Minibinder design against an IS982 family transposase

Target, an IS982 family transposase: MRSSKYTEHYTDTFITFKKIMRTVSNIYHNCVPDKIKNRRNTDQLKQRDTVIIACVIWGIINGYTIQRATYRAVCSILFPNGDFPSRSRFTRLSSNLAYTIKIIRYFFIKKLTKGELVGIIDSFPSPL

Starting binder: SDKKRMKKIKKLLTKIRDKLEKKAKSSKSKKSRKSIEYIMLIAFLIVLDFALYFWKNGGGSGNSEEFKEMAELLKKMMEIVDKI

The predicted pose of the binder on its target:
Amino acid sequence: MRSSKYTEHYTDTFITFKKIMRTVSNIYHNCVPDKIKNRRNTDQLKQRDTVIIACVIWGIINGYTIQRATYRAVCSILFPNGDFPSRSRFTRLSSNLAYTIKIIRYFFIKKLTKGELVGIIDSFPSPL
Amino acid sequence: SDKKRMKKIKKLLTKIRDKLEKKAKSSKSKKSRKSIEYIMLIAFLIVLDFALYFWKNGGGSGNSEEFKEMAELLKKMMEIVDKI
Repeated sequence: MRSSKYTEHYTDTFITFKKIMRTVSNIYHNCVPDKIKNRRNTDQLKQRDTVIIACVIWGIINGYTIQRATYRAVCSILFPNGDFPSRSRFTRLSSNLAYTIKIIRYFFIKKLTKGELVGIIDSFPSPL
Repeated sequence: SDKKRMKKIKKLLTKIRDKLEKKAKSSKSKKSRKSIEYIMLIAFLIVLDFALYFWKNGGGSGNSEEFKEMAELLKKMMEIVDKI
């Protein structure tokens, strides 16, 4: 057994989560510059942010519209061995995503001023 | 209102889904794949912004038709990205 090996279960829900994780990790790596992440725990912060983002998106895709319902489903379906933050920590990490979203949007606007995705950005609803 | 915001988000996600479909049918170059990833990120950011707003503002109403349509749009977009 590797130091923290999962036993994967063959469910559509778990397979879907792994795909979301892959997509989020690829985007996060490409979009969040190292200068903003110049803390000694930068790699751990990236991993935490990507997991929480993926859990939120997974919850929406599966119809969980309440934060508590998302947390319960994530704990029971995706992390049944209990290797997941407490409810209060999940709430705090989710609230901190607003800052992460702001950073990612800032760098996307900068990249998109080259005109590639301007039509989509102009249609974006008012900031939260 | 929340219903108006949800309808705007659904329309925007539909435009993004359509753009992903067009890109997936065109060139399979590295540049095209990078563009598809950025488009998918925008979709994720829109949904994430909405989820955090909805949770902060007492989102216990749940299961509006628009919410279900948003979830289905995300599923479709992920399937498109996976096939590239």

All structures and binding outcomes here are computed from models of the complex, not measured.

1. The first candidate makes I46K and K75D in the starting binder. I46, on helix 2, rests against target F124, and K75, on helix 3, lies against target I61. Predicted affinity is greatly diminished versus the starting design, which is retained. The mutant cannot be placed reliably on the target. A charge beside the aromatic ring of F124 is a plausible cause, but either mutation could be responsible.

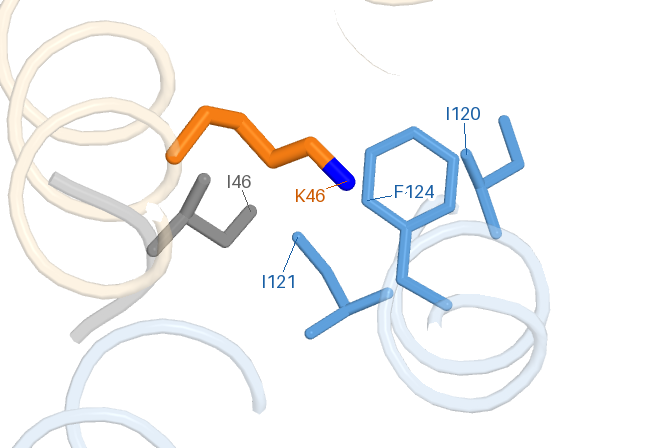
I46K with target I120, I121 and F124, showing the old side chain in gray, the new one in orange and target residues in blue. In every panel, a dashed line is a polar contact in that particular model; the text counts only contacts that most of the models share.

2. Next come Y38R and L74K. Binder Y38, on helix 2, contacts target C31 and F108 and hydrogen bonds to K111, while L74, on helix 3, grazes target I60 and I61. If you make both mutations, predicted binding goes down sharply, so neither is kept. The model settles on no dependable binding position. Both mutations put a positive charge against largely nonpolar surface, which probably suits it poorly.

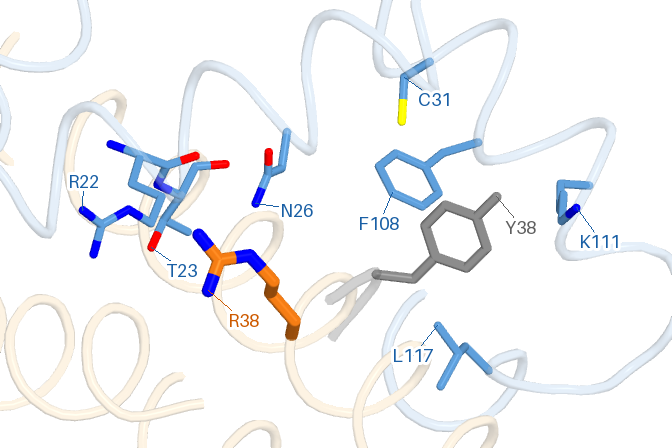
Y38R, laid onto the earlier design's pose, with target residues including C31, F108 and K111.

3. G60F changes a binder loop glycine that only brushes target I66. The variant is predicted to bind better and becomes the best design so far. F60 itself makes just a light contact with target T65; elsewhere, binder E37 gains a hydrogen bond to target N30 and binder I42 reaches target F108. Replacing a flexible glycine may steady the loop, but the local contacts alone do not explain the gain.

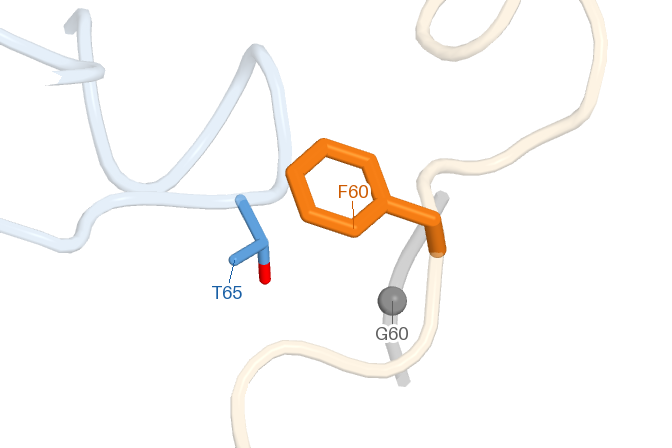
G60F beside target T65, with the old binder laid onto the new pose.

4. L45R and I46V alter neighbors on helix 2. L45 sits against target I101 and I104, and I46 now only skims target F124. Compared with the best design so far, the pair is predicted to reduce affinity greatly and is dropped. R45 reaches target F108 and I109 but lies close to the positive target R105, while V46 has no lasting contact. Charge repulsion and lost hydrophobic packing may both contribute.

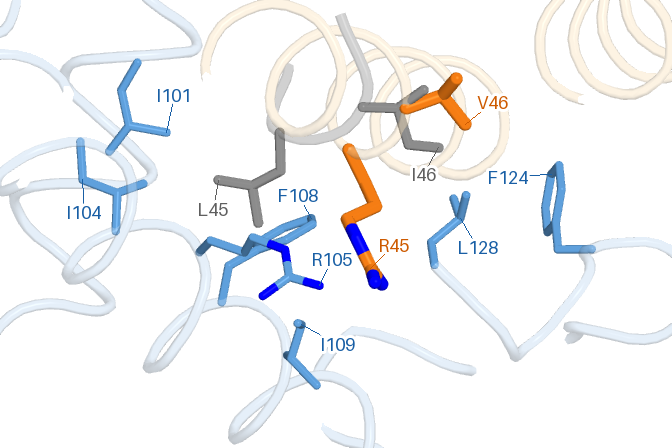
L45R and I46V with target residues including I101, I104, R105 and F124.

5. This candidate combines I42A and A71V. I42, on helix 2, contacts target F108 and F124; A71, on helix 3, contacts target I60 and I61. The predicted direction for binding is upward, and both mutations join G60F in the best design so far. A42 still touches F124 and V71 keeps the same partners, while binder F60 gains packing against target I60 and a backbone hydrogen bond to T65. Trimming one side chain and enlarging the other may seat the binder better, though their effects cannot be separated.

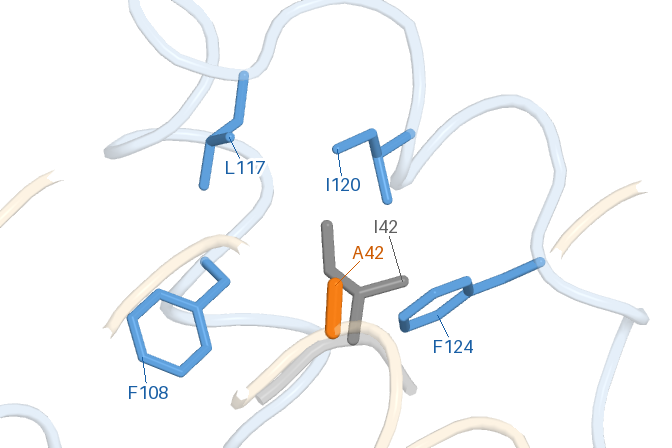
I42A with target F108, L117, I120 and F124.

6. L12K and I46T replace a helix 1 leucine that touches target S123 and the isoleucine against target F124. Swapping them in is expected to leave a weaker binder, so they are set aside. K12 hydrogen bonds to the backbone of target F124 and contacts P125, but T46 only grazes target S123 and P125. The new bond may not repay the loss of nonpolar contact with F124.

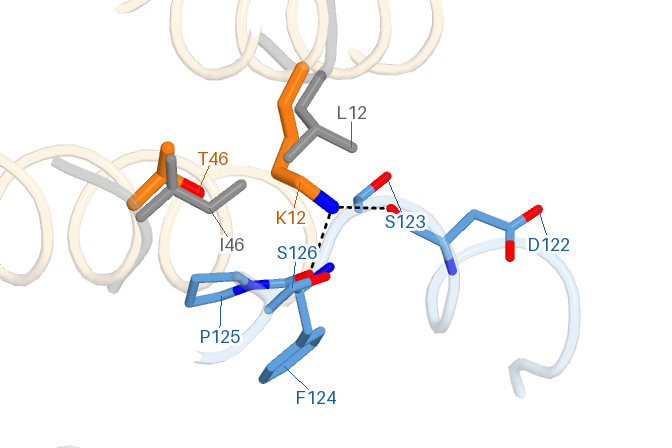
L12K and I46T with target residues D122 through S126.

7. W55Q comes with F60A. W55, on helix 2, lies among target V56, I66, Q67, T70, F90 and S94, and binder F60 engages target I60 and T65. Predicted affinity is much diminished versus the best design so far, which stands. Q55 makes only glancing contacts, and A60 holds neither the packing nor the backbone hydrogen bonds. Removing both aromatic side chains probably loosens this end of the interface.

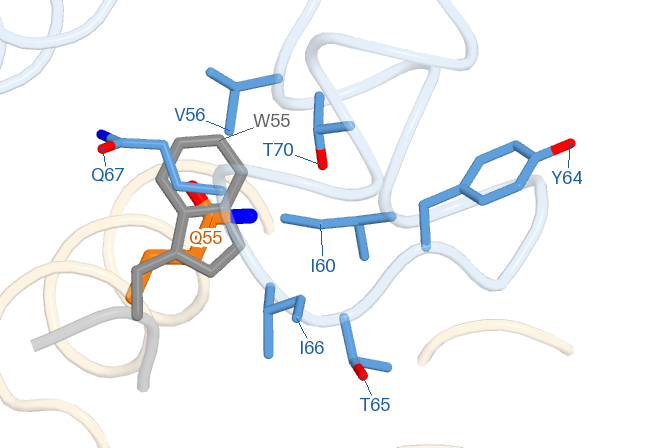
W55Q with target residues including V56, I66, Q67 and T70.

8. S35R and Y38L both fall on helix 2. S35 brushes target L117, and Y38 contacts target C31, F108, K111 and L117. With these mutations, modeled binding goes down, and they are not carried forward. L38 keeps C31 and F108 and adds target L112 but loses K111 and L117; R35 only skims target L112 and E116. Leucine may cover this patch less well than tyrosine, although the arginine could share the blame.

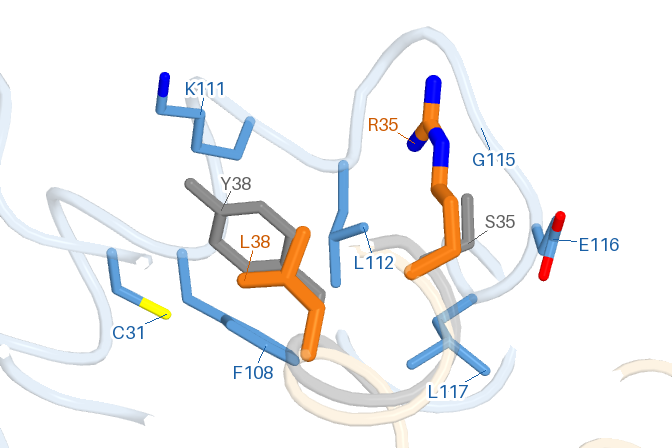
Y38L and S35R with target residues including C31, F108, L112 and E116.

9. I39F and L74F enlarge a helix 2 residue touching target I120 and a helix 3 residue touching target I61. This variant is predicted to bind worse and is dropped. F39 moves to target E116 and L117, and F74 adds target I57. Meanwhile binder Y38, A42 and M78 lose target L117, F124 and I61, respectively, suggesting that the larger rings gain contacts at their neighbors' expense.

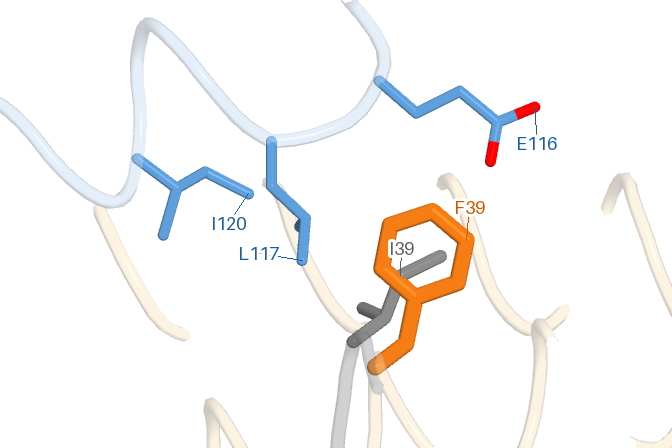
I39F with target E116, L117 and I120.

10. W55L and D82N replace the tryptophan in the target pocket around V56 and F90, and a helix 3 aspartate that forms a salt bridge with target R22. Relative to the best design so far, they are predicted to reduce affinity and are not adopted. L55 contacts target V56, S94 and A98, N82 has no stable partner, and the binder shifts position. A less filled pocket, the missing salt bridge or both could account for the decline.

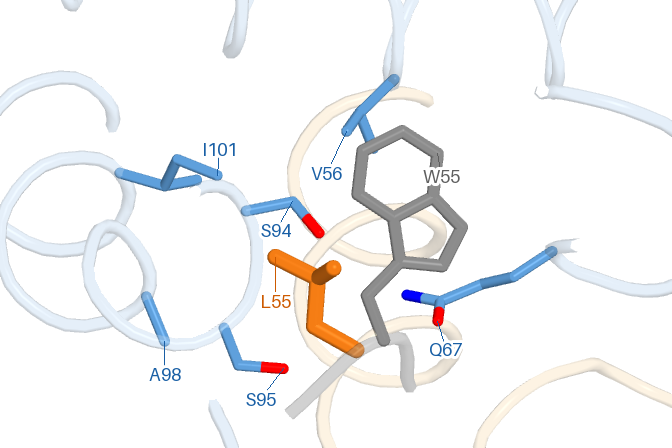
W55L with target residues including V56, S94 and A98, the old binder laid onto the new pose.

11. L52W alone changes a helix 2 leucine lying against target S94, L97 and A98. Predicted binding moves in neither direction to any clear degree, and L52 stays. W52 keeps L97 and A98 and trades S94 for target I101. The site appears to have room for a larger hydrophobic side chain without rewarding it.

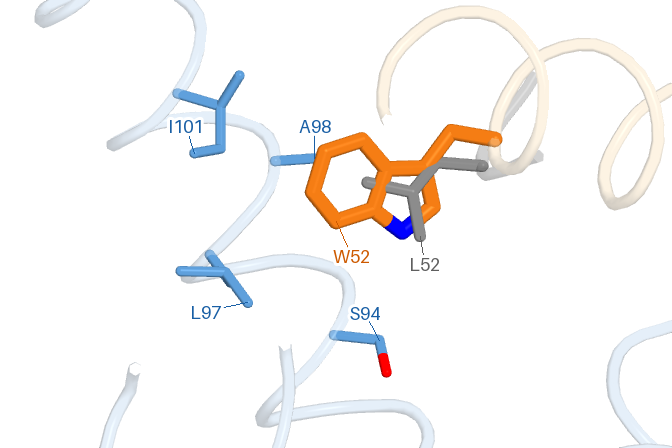
L52W with target S94, L97, A98 and I101.

12. F60R and L74M change the loop phenylalanine at target I60 and T65 and the leucine at target I61. Swapping them in leaves a far weaker binder in the prediction, and both are discarded. Neither new residue keeps a steady hold on the target, the backbone hydrogen bonds to T65 disappear, and the binder shifts. Arginine is probably a poor substitute for a ring against target I60, but L74M may also contribute.

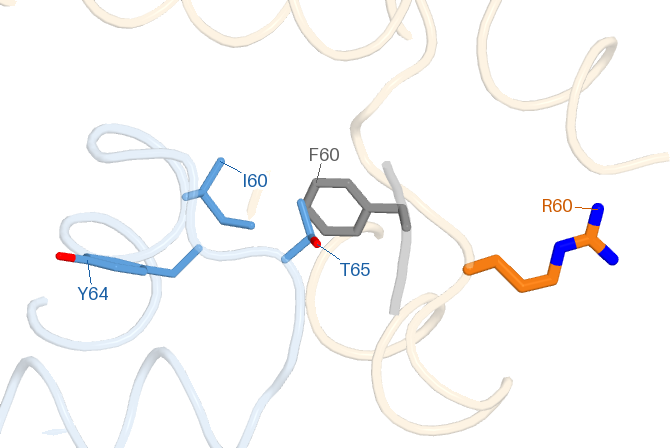
F60R with target I60, Y64 and T65.

13. K34L replaces a helix 2 lysine that hydrogen bonds to the backbone of target N30. Computed affinity is diminished versus the best design so far, so K34 remains. L34 only brushes target N30 and C31. A leucine side chain cannot donate a hydrogen bond and finds little packing in exchange, which likely explains the loss.

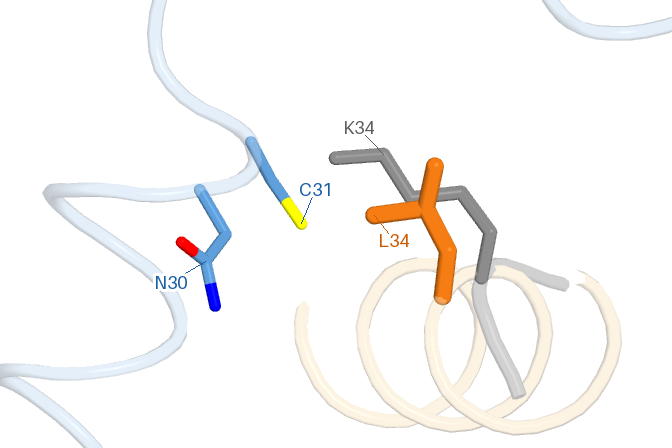
K34L with target N30 and C31.

14. L52W returns, now with E79D. L52 contacts target S94, L97 and A98, whereas E79, on helix 3, has no consistent target contact. If you make this pair, predicted binding stays about where it is, and neither is taken up. W52 again meets target L97, A98 and I101, and D79 forms a salt bridge with target K19. Any benefit may be offset by losses elsewhere, including the contact of binder L45 with target I104.

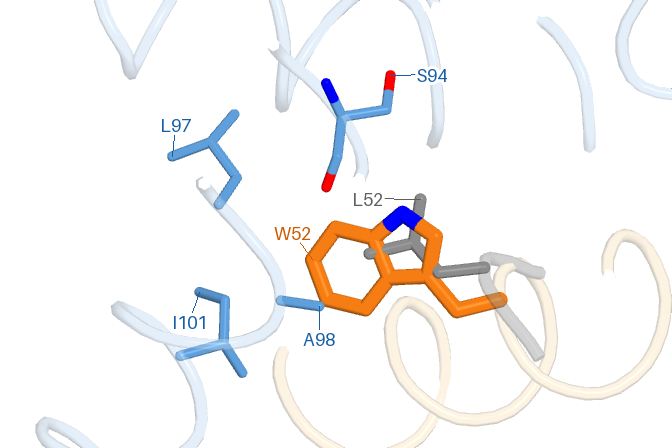
L52W in this candidate, with target S94, L97, A98 and I101.

15. Y38K on its own replaces the tyrosine spanning target C31, F108, K111 and L117. The variant is predicted to bind worse, so the tyrosine is kept. K38 contacts only target L112. Taken with the arginine and leucine candidates, this single mutation suggests that the patch prefers a broad aromatic ring to either a charged or an aliphatic chain.

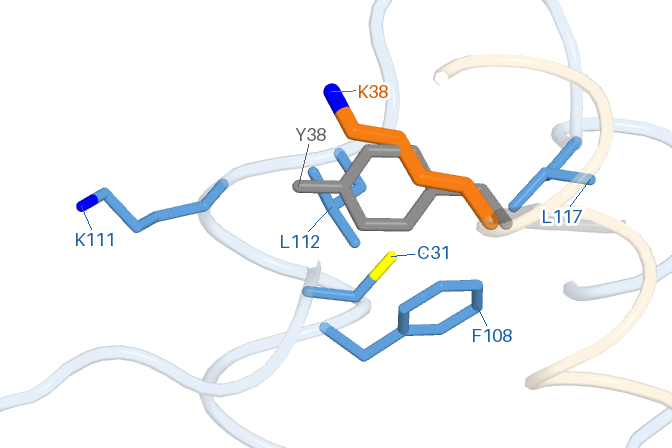
Y38K with target C31, F108, K111, L112 and L117.

16. F67Y and L74F both lie on helix 3, where F67 contacts target I60 and G63 and L74 contacts target I61. Compared with the best design so far, they are predicted to reduce affinity and are left out. Y67 adds hydrogen bonds to the backbone of both its partners, and F74 again reaches target I57, but binder V71 loses target I60 and binder M78 loses target I61. That last loss occurs in both L74F candidates, so crowding by F74 is a possible cause.

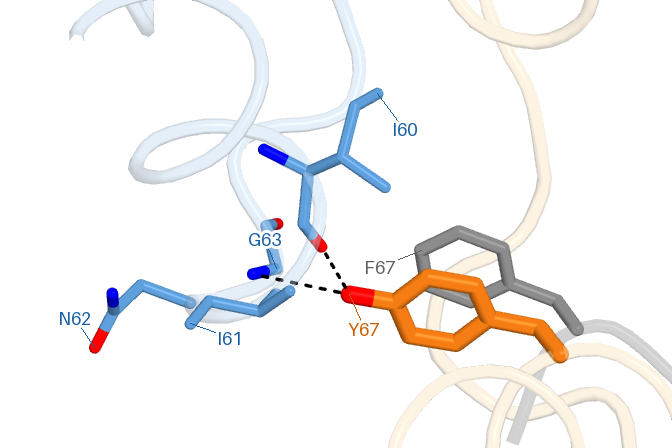
F67Y with target I60, I61, N62 and G63.

17. N57K is paired with M78I. N57, on helix 2, makes no regular contact with the target, and M78, on helix 3, rests against target I20 and I61. Predicted binding moves upward, and both mutations enter the best design so far. K57 also stays clear of the target, while I78 now contacts target K19, with which binder E79 gains packing and a salt bridge. Helix 3 may fit better, but an indirect effect of K57 cannot be excluded.

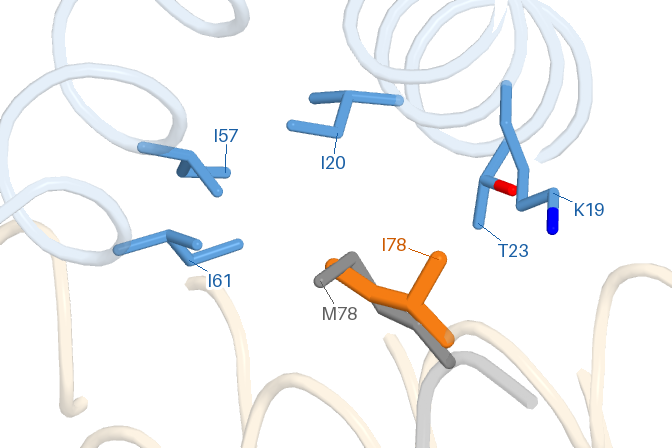
M78I with target residues including K19, I20 and I61.

18. I46T, this time alone, replaces the isoleucine against target F124. Swapping it in is expected to leave a weaker binder, and I46 is retained. T46 hydrogen bonds to target R105 but gives up F124. Since the candidates with lysine or valine here also fare worse, the position seems to need both the reach and the nonpolar character of isoleucine.

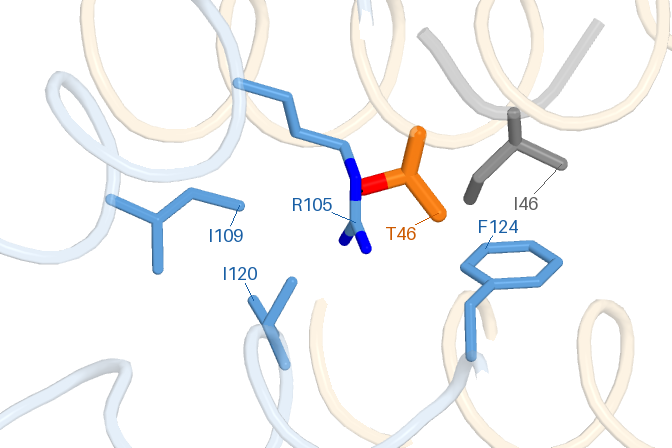
I46T with target R105, I109, I120 and F124.

The best design overall is candidate 17, which carries I42A, N57K, G60F, A71V and M78I. It is predicted to bind far better than the starting binder, and its interface is modeled with confidence.

Final binder: SDKKRMKKIKKLLTKIRDKLEKKAKSSKSKKSRKSIEYIMLAAFLIVLDFALYFWKKGGFSGNSEEFKEMVELLKKMIEIVDKI

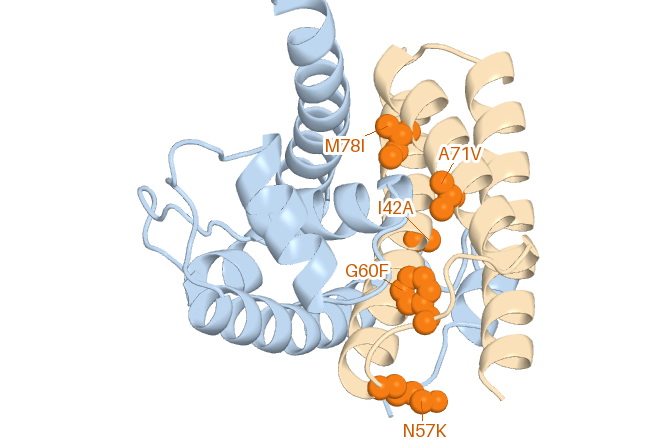
The final complex, with the target in pale blue, the binder in pale orange and side chains that differ from the start as orange spheres.

Against this target, the predictions favor a binder whose helix 2 presents a long hydrophobic face. Single mutations support keeping tyrosine at binder position 38 against target C31 and F108, isoleucine at 46 against target F124, and a hydrogen bond donor at 34 for the backbone of target N30. Paired mutations point less directly to leucine at 45 and tryptophan at 55. Binder F44 and L48 also line this face, and D49 pairs with target R105, but these positions are untested. Position 52 accepts leucine or tryptophan.

Beyond that helix, the predictions favor phenylalanine at binder loop position 60, beside target I60 and T65. Helix 3 does best with medium aliphatic side chains at 71, 74 and 78, and presents acidic residues at 79 and 82 to target K19 and R22. The support for binder V71 comes only together with A42, and that for I78 only together with K57.

The predictions disfavor candidates that put positive charge at binder positions 38, 45, 46, 60 or 74, shrink W55, or put phenylalanine at 39 or 74, though most of this evidence comes from pairs. They also favor preserving hydrophobic packing over trading it for a new hydrogen bond.